Researcher: A valine on one of the target's helices lies between the binder's first and third helices. The target is a pyridoxamine 5'-phosphate oxidase N-terminal domain-containing protein from Gammaproteobacteria, and the binder is a 90-residue minibinder.

Target sequence: MSEISKQELEDITQRYQELMASQQTLLLSTASANGVPDISYAPFVRDDEGVFYIYVSEMACHTVNLLNNPQASILFIRPESESPNLFARERAVLSCSVSEISRDDVIYADRIQALQDKFGEVVSVLGSLPDFHLFALRPENGRYIIGFGRAFSINMNDGSLRHI

Starting binder: SSKAELKKQMRILIKLFKQFPNDKQAKEVIKVLSEVLKDDDFDEEDLLKILQLGVRIYVLKKGMVDRPANGITAEDILKQLIRLRRENKQ

In silico complex, binder last:
């Protein structure tokens, strides 16, 4: 298998975390109950344990999909303008389980405040509509790809990388 | 929510609609919400209904979400908002 030093893995782990931290939206893959795929995006916040939170309306296809099929894949990908080789764009792919955070949940107000701090006052008025849902996207497995034969599985418990 | 909190949210919504300075529907929503804010006769239930109608118009006009086709437009919701305002004044 690969012979990547502990220091190199730590440096690459930092790149992976910086890729995600550099973006305010995530690319989102969902599917209907019958498996019909959809691709979309959402603004997000992330907690200290690496859980992603999105606040989305039932008018959007991905919301209906998540209510009926609580699984998602998310993608963070380096923009084309920052990718010297378009056949090998730096990216992280995370498979997530999904749960809804009820408006009665103790963390609901905190997560909405985090979204409002990041995205502005519009978030506070969206909550007046009962068809907006707060979802927790919990990564269960993932891969980080840099190119040049460097692909890594992500340990979802501690965020560490292992060369594939 | 208290009446004070609902009125605070209406002020935020007015600020958001000002992002459409040449939009006739946005101007009408601002007018209705401003009148509601000056009128102490609205109960909490009516304030919530008015706020929800206004937020839905905003969401539709901004394009923040896909809209299920077939049925109510932003204009239809605006007519409901104006009717609700008129009924409460009478």
């Amino acid at each position: 298998m690969s012979e990547i030093s502990k220091q190199e893995l730590e440096d690459i782990t930092q790149r992976y975390q910086e890729l995600m931290a550099s973006q305010q939206t995530l690319l989102l893959s969902t599917a209907s109950a019958n498996g019909v795929p959809d691709i979309s995006y959402a603004p997000f916040v992330r907690d200290d344990e690496g859980v992603f939170y999105i606040y989305v309306s039932e008018m959007a296809c991905h919301t209906v999909n998540l209510l009926n099929n609580p699984q998602a894949s998310i993608l963070f990908i380096r923009p084309e303008s920052e990718s010297p080789n378009l056949f090998a764009r730096e990216r992280a792919v995370l498979s997530c389980s999904v749960s809804e955070i009820s408006r009665d949940d103790v963390i609901y107000a905190d997560r909405i405040q985090a979204l409002q701090d990041k995205f502005g006052e519009v978030v506070s008025v969206l909550g007046s509509l009962p068809d907006f849902h707060l979802f927790a996207l919990r990564p269960e497995n993932g891969r980080y790809i840099i190119g040049f034969g460097r692909a890594f599985s992500i340990n979802m418990n501690d965020g560490s990388l292992r060369h594939i | 929510s208290s009446k004070a909190e609902l009125k605070k949210q209406m002020r935020i919504l007015i600020k958001l609609f000002k992002q459409f300075p040449n939009d006739k529907q946005a101007k009408e929503v601002i007018k209705v919400l401003s009148e509601v804010l000056k009128d102490d006769d609205f109960d909490e239930e009516d304030l919530l209904k008015i706020l929800q109608l206004g937020v839905r118009i905003y969401v539709l006009k901004k394009g923040m979400v896909d809209r299920p086709a077939n049925g109510i437009t932003a204009e239809d919701i605006l007519k409901q908002l104006i009717r609700l305002r008129r009924e409460n004044k009478q």

Modeller: That is target Val125, on a helical stretch running from Glu121 to Ser128. The site also includes target Leu129, Asp131, Phe132 and Met59. All structures and binding changes here are predictions, not measurements. Each trial is compared with the reference, the best design so far.

Researcher: What does Val65Thr + Pro68Val do in the binder's loop? Val65 rests on target Met59, which Pro68 grazes.

Modeller: It is predicted to destabilize the complex. Thr65 moves to target Ala60, and Val68 still grazes Met59. Binder Gln52 trades its hydrogen bond to the target's Ser128 backbone for one to Asp131, possibly a poor exchange.

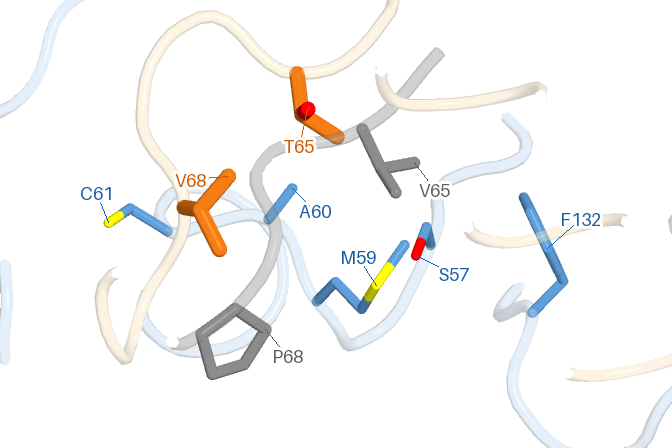
Val65Thr + Pro68Val near target Met59 and Ala60, with old side chains gray, new ones orange and target residues blue. Dashes in these pictures mark polar contacts in a single prediction; some don't hold up in repeat predictions, and the text doesn't count them.

Researcher: And Asp66Leu + Pro68Leu? Both loop residues only brush target Met59.

Modeller: This pair is also predicted to destabilize the complex. Leu66 reaches target Tyr41 and Leu68 skims Met59 and Cys61, but binder Gln52 loses its bond and Val55 leaves target Val125. The peripheral gains may not repay the central losses.

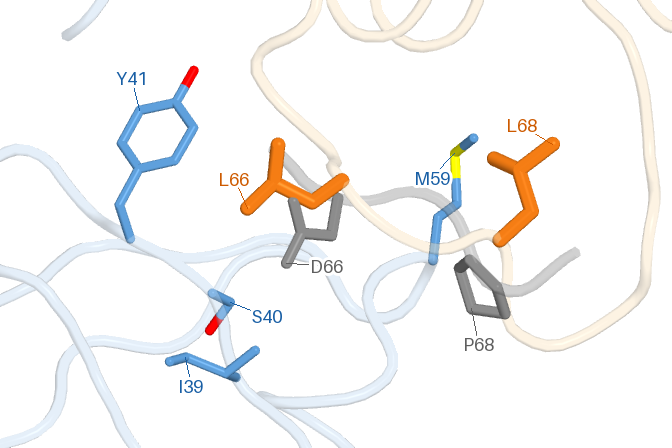
Asp66Leu + Pro68Leu near target Tyr41 and Met59, with the old binder laid onto the new pose.

Researcher: Ile12Ala + Leu60Phe? Ile12, in helix 1, contacts target Glu121 and Val125; Leu60, in helix 3, meets target Met59.

Modeller: Predicted stability is about unchanged. Ala12 hardly reaches its partners, while Phe60 keeps the Met59 contact. A loss and a gain could be cancelling.

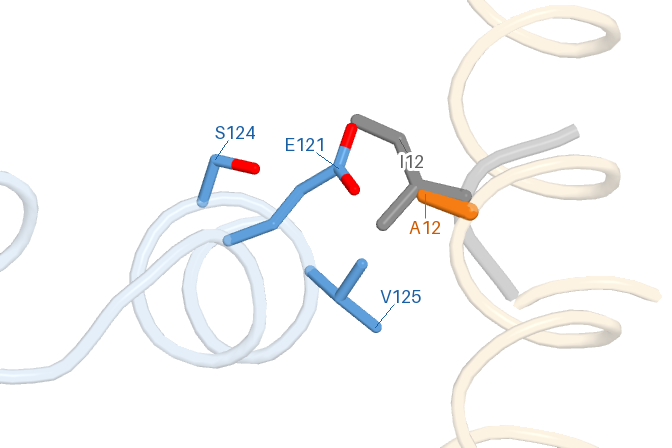
Ile12Ala beside target Glu121, Ser124 and Val125.

Researcher: What about Val55Met + Leu60Val? Val55 sits against target Val125, Leu126 and Leu129, and Leu60 against Met59.

Modeller: Together they are predicted to destabilize the complex. Both positions keep their partners, but binder Gln52 loses its bond. The longer methionine may nudge helix 3 out of place.

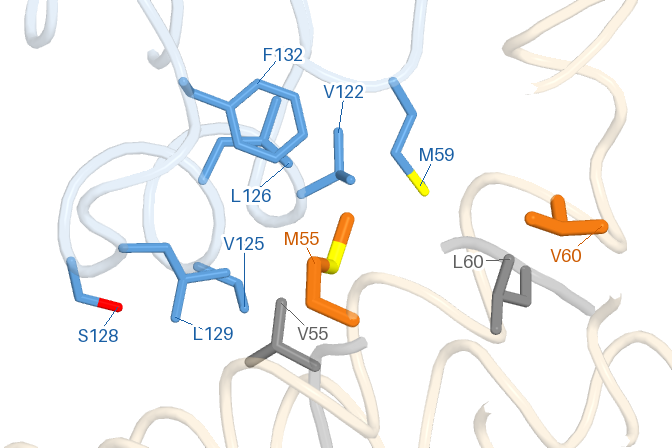
Val55Met + Leu60Val among target Met59, Val125, Leu126 and Leu129.

Researcher: Gln9Leu + Val55Thr? Gln9 hydrogen-bonds to the target's Ser124 backbone and touches Val125; Val55 meets Val125, Leu126 and Leu129.

Modeller: This is predicted to stabilize the complex greatly, and becomes the reference. Leu9 lies against Ser124 and Val125, Thr55 keeps valine's partners, and binder Leu13 now reaches Val125. Better nonpolar cover of that valine may outweigh the lost bond, though neither replacement can be credited alone.

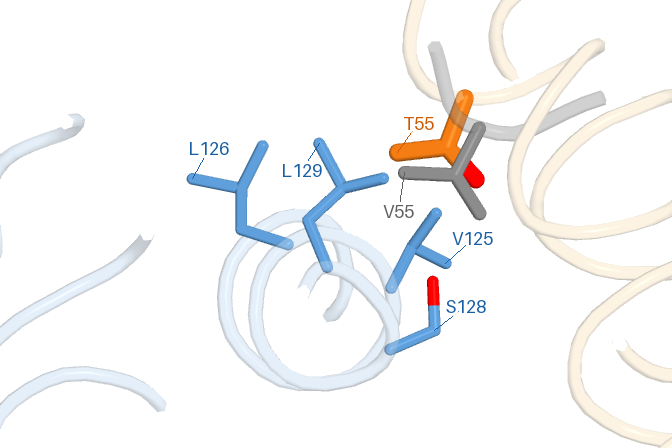
Val55Thr facing target Val125, Leu126 and Leu129.

Researcher: Leu9Arg + Ile12Tyr? Both old residues cover target Val125, with Leu9 also at Ser124 and Ile12 at Glu121.

Modeller: The change is predicted to destabilize the complex. Arg9 only skims the helix. Tyr12 adds target Val122, but binder Lys15 loses its salt bridge to Glu121. Charge and bulk probably fit here less well than aliphatic side chains.

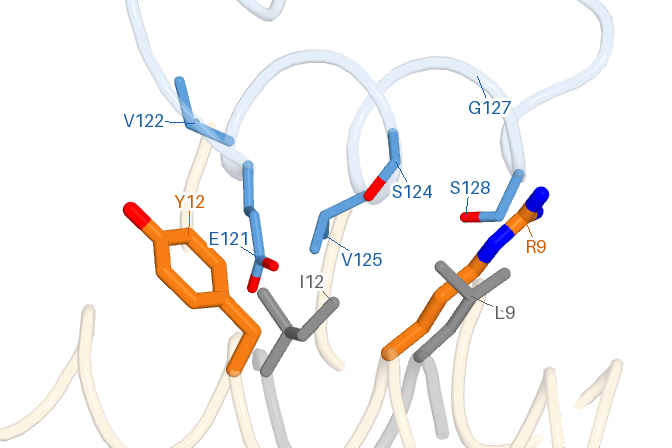
Leu9Arg + Ile12Tyr along target Glu121, Val122, Ser124 and Val125.

Researcher: Lys8Arg + Leu60Phe? Lys8 has no lasting target contact, and Leu60 touches target Met59.

Modeller: These are predicted to stabilize the complex, so both enter the reference. Arg8 stays free and Phe60 meets Met59. Aromatic rings often pair well with methionine sulfur, a plausible but unisolated cause.

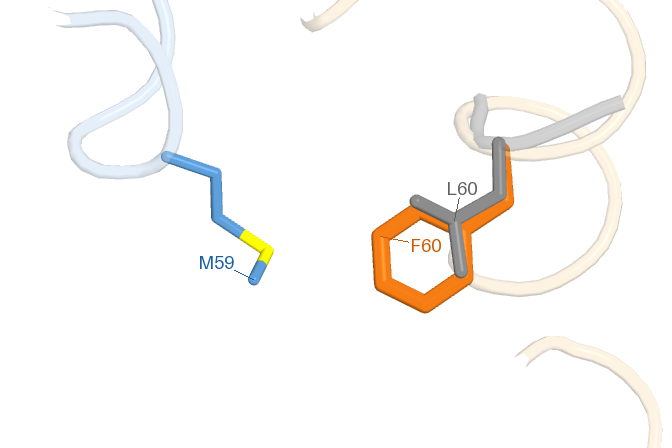
Leu60Phe beside target Met59.

Researcher: Glu28Gln + Lys38Ala, at two helix 2 positions without steady target contacts?

Modeller: The prediction hardly moves. Neither new residue engages the target, which probably explains it.

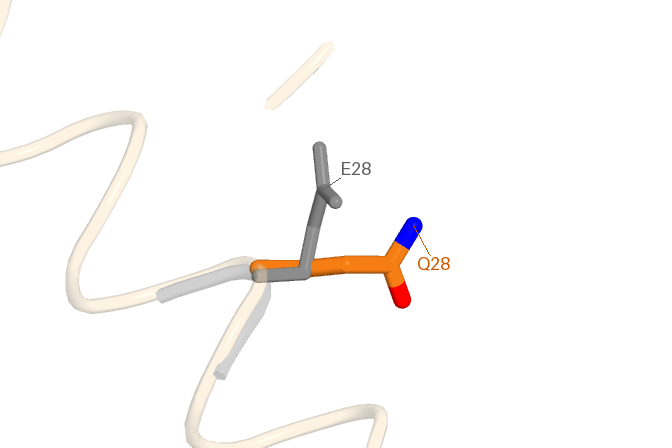
Glu28Gln, with no target residue close enough to draw.

Researcher: Leu6Ala + Asp66Glu? In the reference, neither Leu6 in helix 1 nor Asp66 holds a target contact.

Modeller: Again, predicted stability is much the same. Both positions remain off the interface.

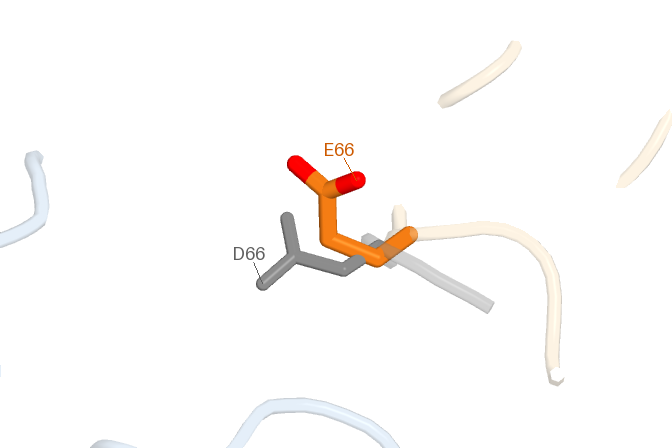
Asp66Glu, with no target residue within drawing range.

Researcher: What if it is Leu6Ala + Ala69Pro? Leu6 is uninvolved, and Ala69 brushes target Met59.

Modeller: No appreciable change is predicted. Pro69 settles against Met59, and binder Arg67 gains a backbone-to-backbone hydrogen bond with it. Extra loop contacts seem to add little.

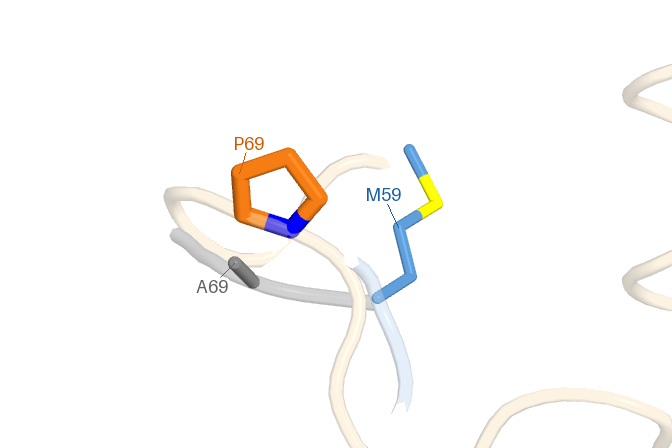
Ala69Pro next to target Met59.

Researcher: Ile12Gly + Leu51Gln? Ile12 contacts target Glu121 and Val125, and Leu51, in helix 3, leans on Ser128.

Modeller: They are predicted to destabilize the complex severely, leaving no reliable binding arrangement to inspect. Glycine removes a side chain and tends to weaken helices, while glutamine makes a nonpolar contact polar. Either could be responsible.

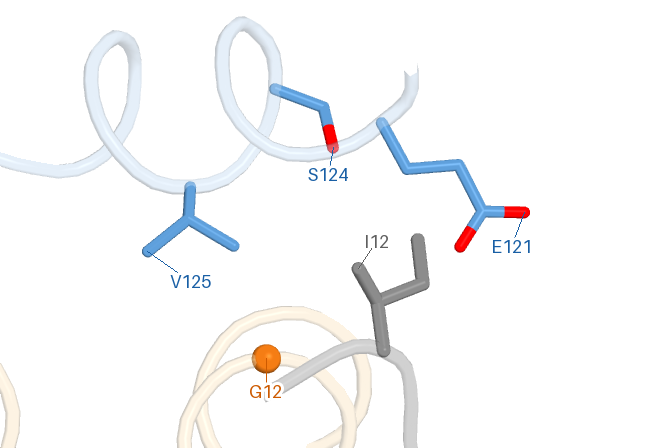
Ile12Gly with target Glu121, Ser124 and Val125.

Researcher: Leu51Glu + Arg56Tyr? Leu51 meets target Ser128; Arg56 lies along target Met59 and Leu129 and forms a salt bridge with Asp131.

Modeller: This too is predicted to destabilize the complex sharply, and the binder's placement becomes uncertain. Tyrosine cannot form that salt bridge, and glutamate adds negative charge facing an acidic site; both may hurt.

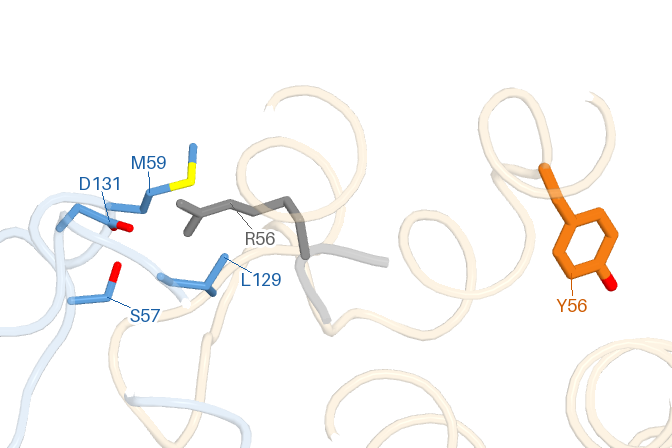
Arg56Tyr near target Met59, Leu129 and Asp131, with the variant laid onto the earlier design's pose.

Researcher: Leu16Thr + Leu51Ile? The leucines touch target Val122 and Ser128, respectively.

Modeller: Predicted stability stays about level. Thr16 keeps Val122, while Ile51 only grazes Ser128. Binder Tyr58 picks up target Leu126 as Met64 releases it, so small adjustments may compensate.

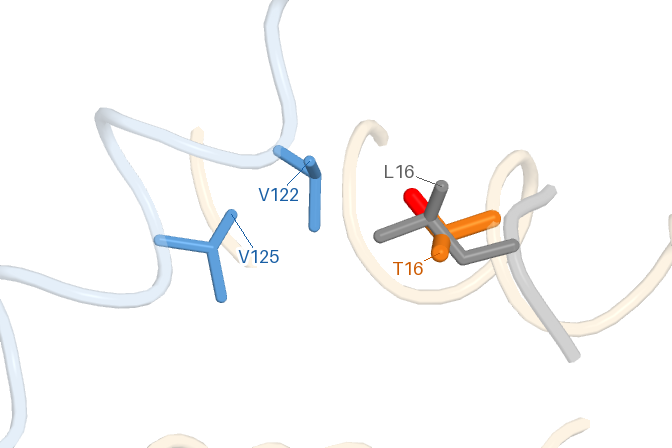
Leu16Thr near target Val122 and Val125.

Researcher: Arg8Asn + Leu13Phe? Arg8 has no steady partner, and Leu13 touches target Val125.

Modeller: The pair is predicted to destabilize the complex markedly. Phe13 still meets Val125, but the binder shifts: Leu9, Ile12 and Leu16 lose target Ser124, Glu121 and Val122, respectively. The ring may be too bulky there.

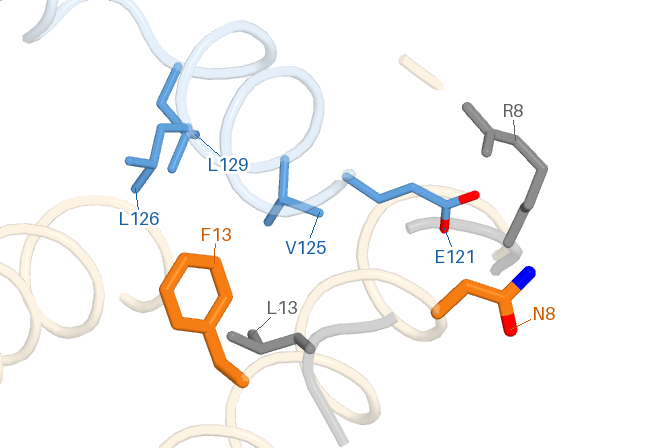
Arg8Asn + Leu13Phe with target Glu121, Val125, Leu126 and Leu129.

Researcher: Gln52Leu + Arg67Val? Gln52 bonds to the target's Ser128 backbone and touches Leu129; Arg67 brushes target Met59.

Modeller: These are predicted to destabilize the complex strongly. Leu52 keeps Leu129 but its side chain cannot hydrogen-bond, and Val67 loses contact. Binder Leu13 and Thr55 also slip from target Val125 and Leu126, suggesting the bond helps position the binder.

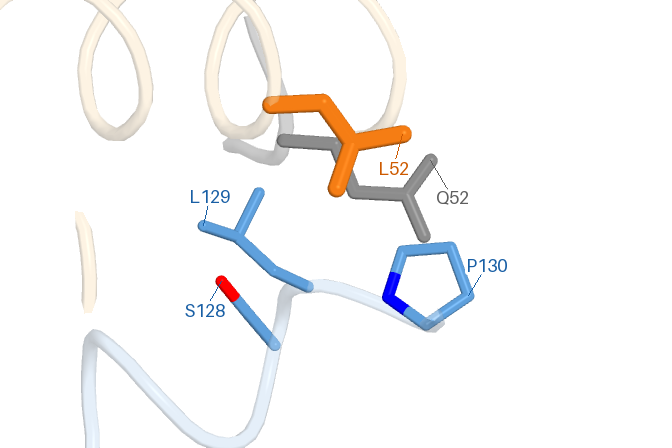
Gln52Leu beside target Ser128, Leu129 and Pro130.

Researcher: Ile12Lys + Gln52Asn? Ile12 meets target Glu121 and Val125, while Gln52 holds Ser128 and Leu129.

Modeller: The combination is predicted to destabilize the complex heavily. Lys12 retains Val125 and gains a salt bridge to Glu121, yet Asn52 keeps only Leu129. One methylene shorter, its amide probably cannot reach the Ser128 backbone.

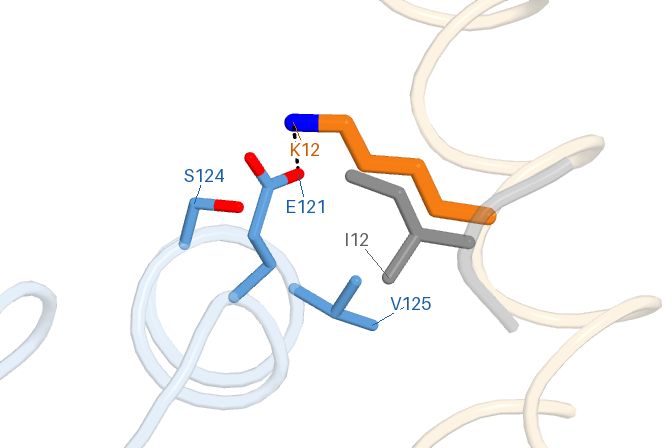
Ile12Lys beside target Glu121, Ser124 and Val125.

Researcher: Lys24Pro + Thr55Val? Lys24, in helix 2, has no steady target contact; Thr55 meets target Val125, Leu126 and Leu129.

Modeller: This is predicted to destabilize the complex. Val55 keeps those partners, but binder Leu13 loses Val125. That contact first appeared alongside Thr55, hinting that threonine helps, although proline could also disturb helix 2.

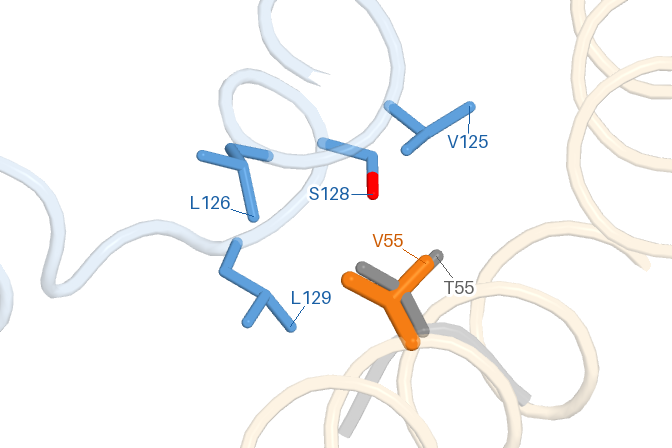
Thr55Val facing target Val125, Leu126 and Leu129.

Researcher: Gln52His + Thr55Met? Gln52 holds target Ser128 and Leu129, and Thr55 touches Val125, Leu126 and Leu129.

Modeller: They are predicted to destabilize the complex substantially. His52 bonds to target Asp131 instead of Ser128. Met55 keeps its partners, but binder Leu9, Leu13 and Leu51 each lose a contact, consistent with crowding.

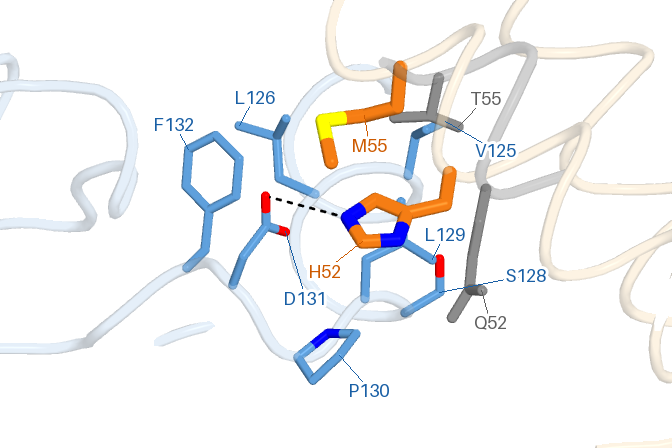
Gln52His + Thr55Met near target Val125, Ser128, Leu129 and Asp131.

Researcher: Which design is best overall?

Modeller: The one carrying Lys8Arg + Gln9Leu + Val55Thr + Leu60Phe. Its modelled interface is confident, and it is predicted to form a far more stable complex than the starting design.

Final binder: SSKAELKRLMRILIKLFKQFPNDKQAKEVIKVLSEVLKDDDFDEEDLLKILQLGTRIYVFKKGMVDRPANGITAEDILKQLIRLRRENKQ

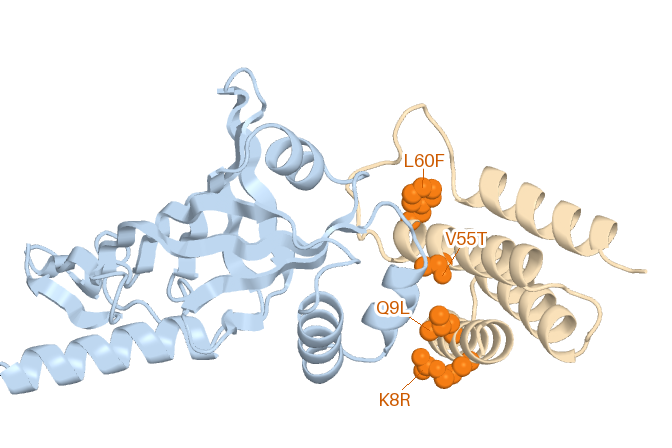
The whole final complex, with the target pale blue, the binder pale orange and side chains that differ from the start as orange spheres.

Researcher: What does this target want from a binder?

Modeller: The predictions favor aliphatic side chains at binder positions 9, 12 and 13 around target Val125, and a compact threonine at 55 against Val125, Leu126 and Leu129. They favor Gln52 bonded to the target's Ser128 backbone, a nonpolar residue at 51, Arg56 paired with target Asp131, and Phe60 against target Met59.

Because replacements came in pairs, each preference is an inference. The predictions argue against bulk at 13 or 55, charge at 9 or 12, glycine at 12, polar residues at 51, and any exchange of the Gln52 bond for peripheral contacts.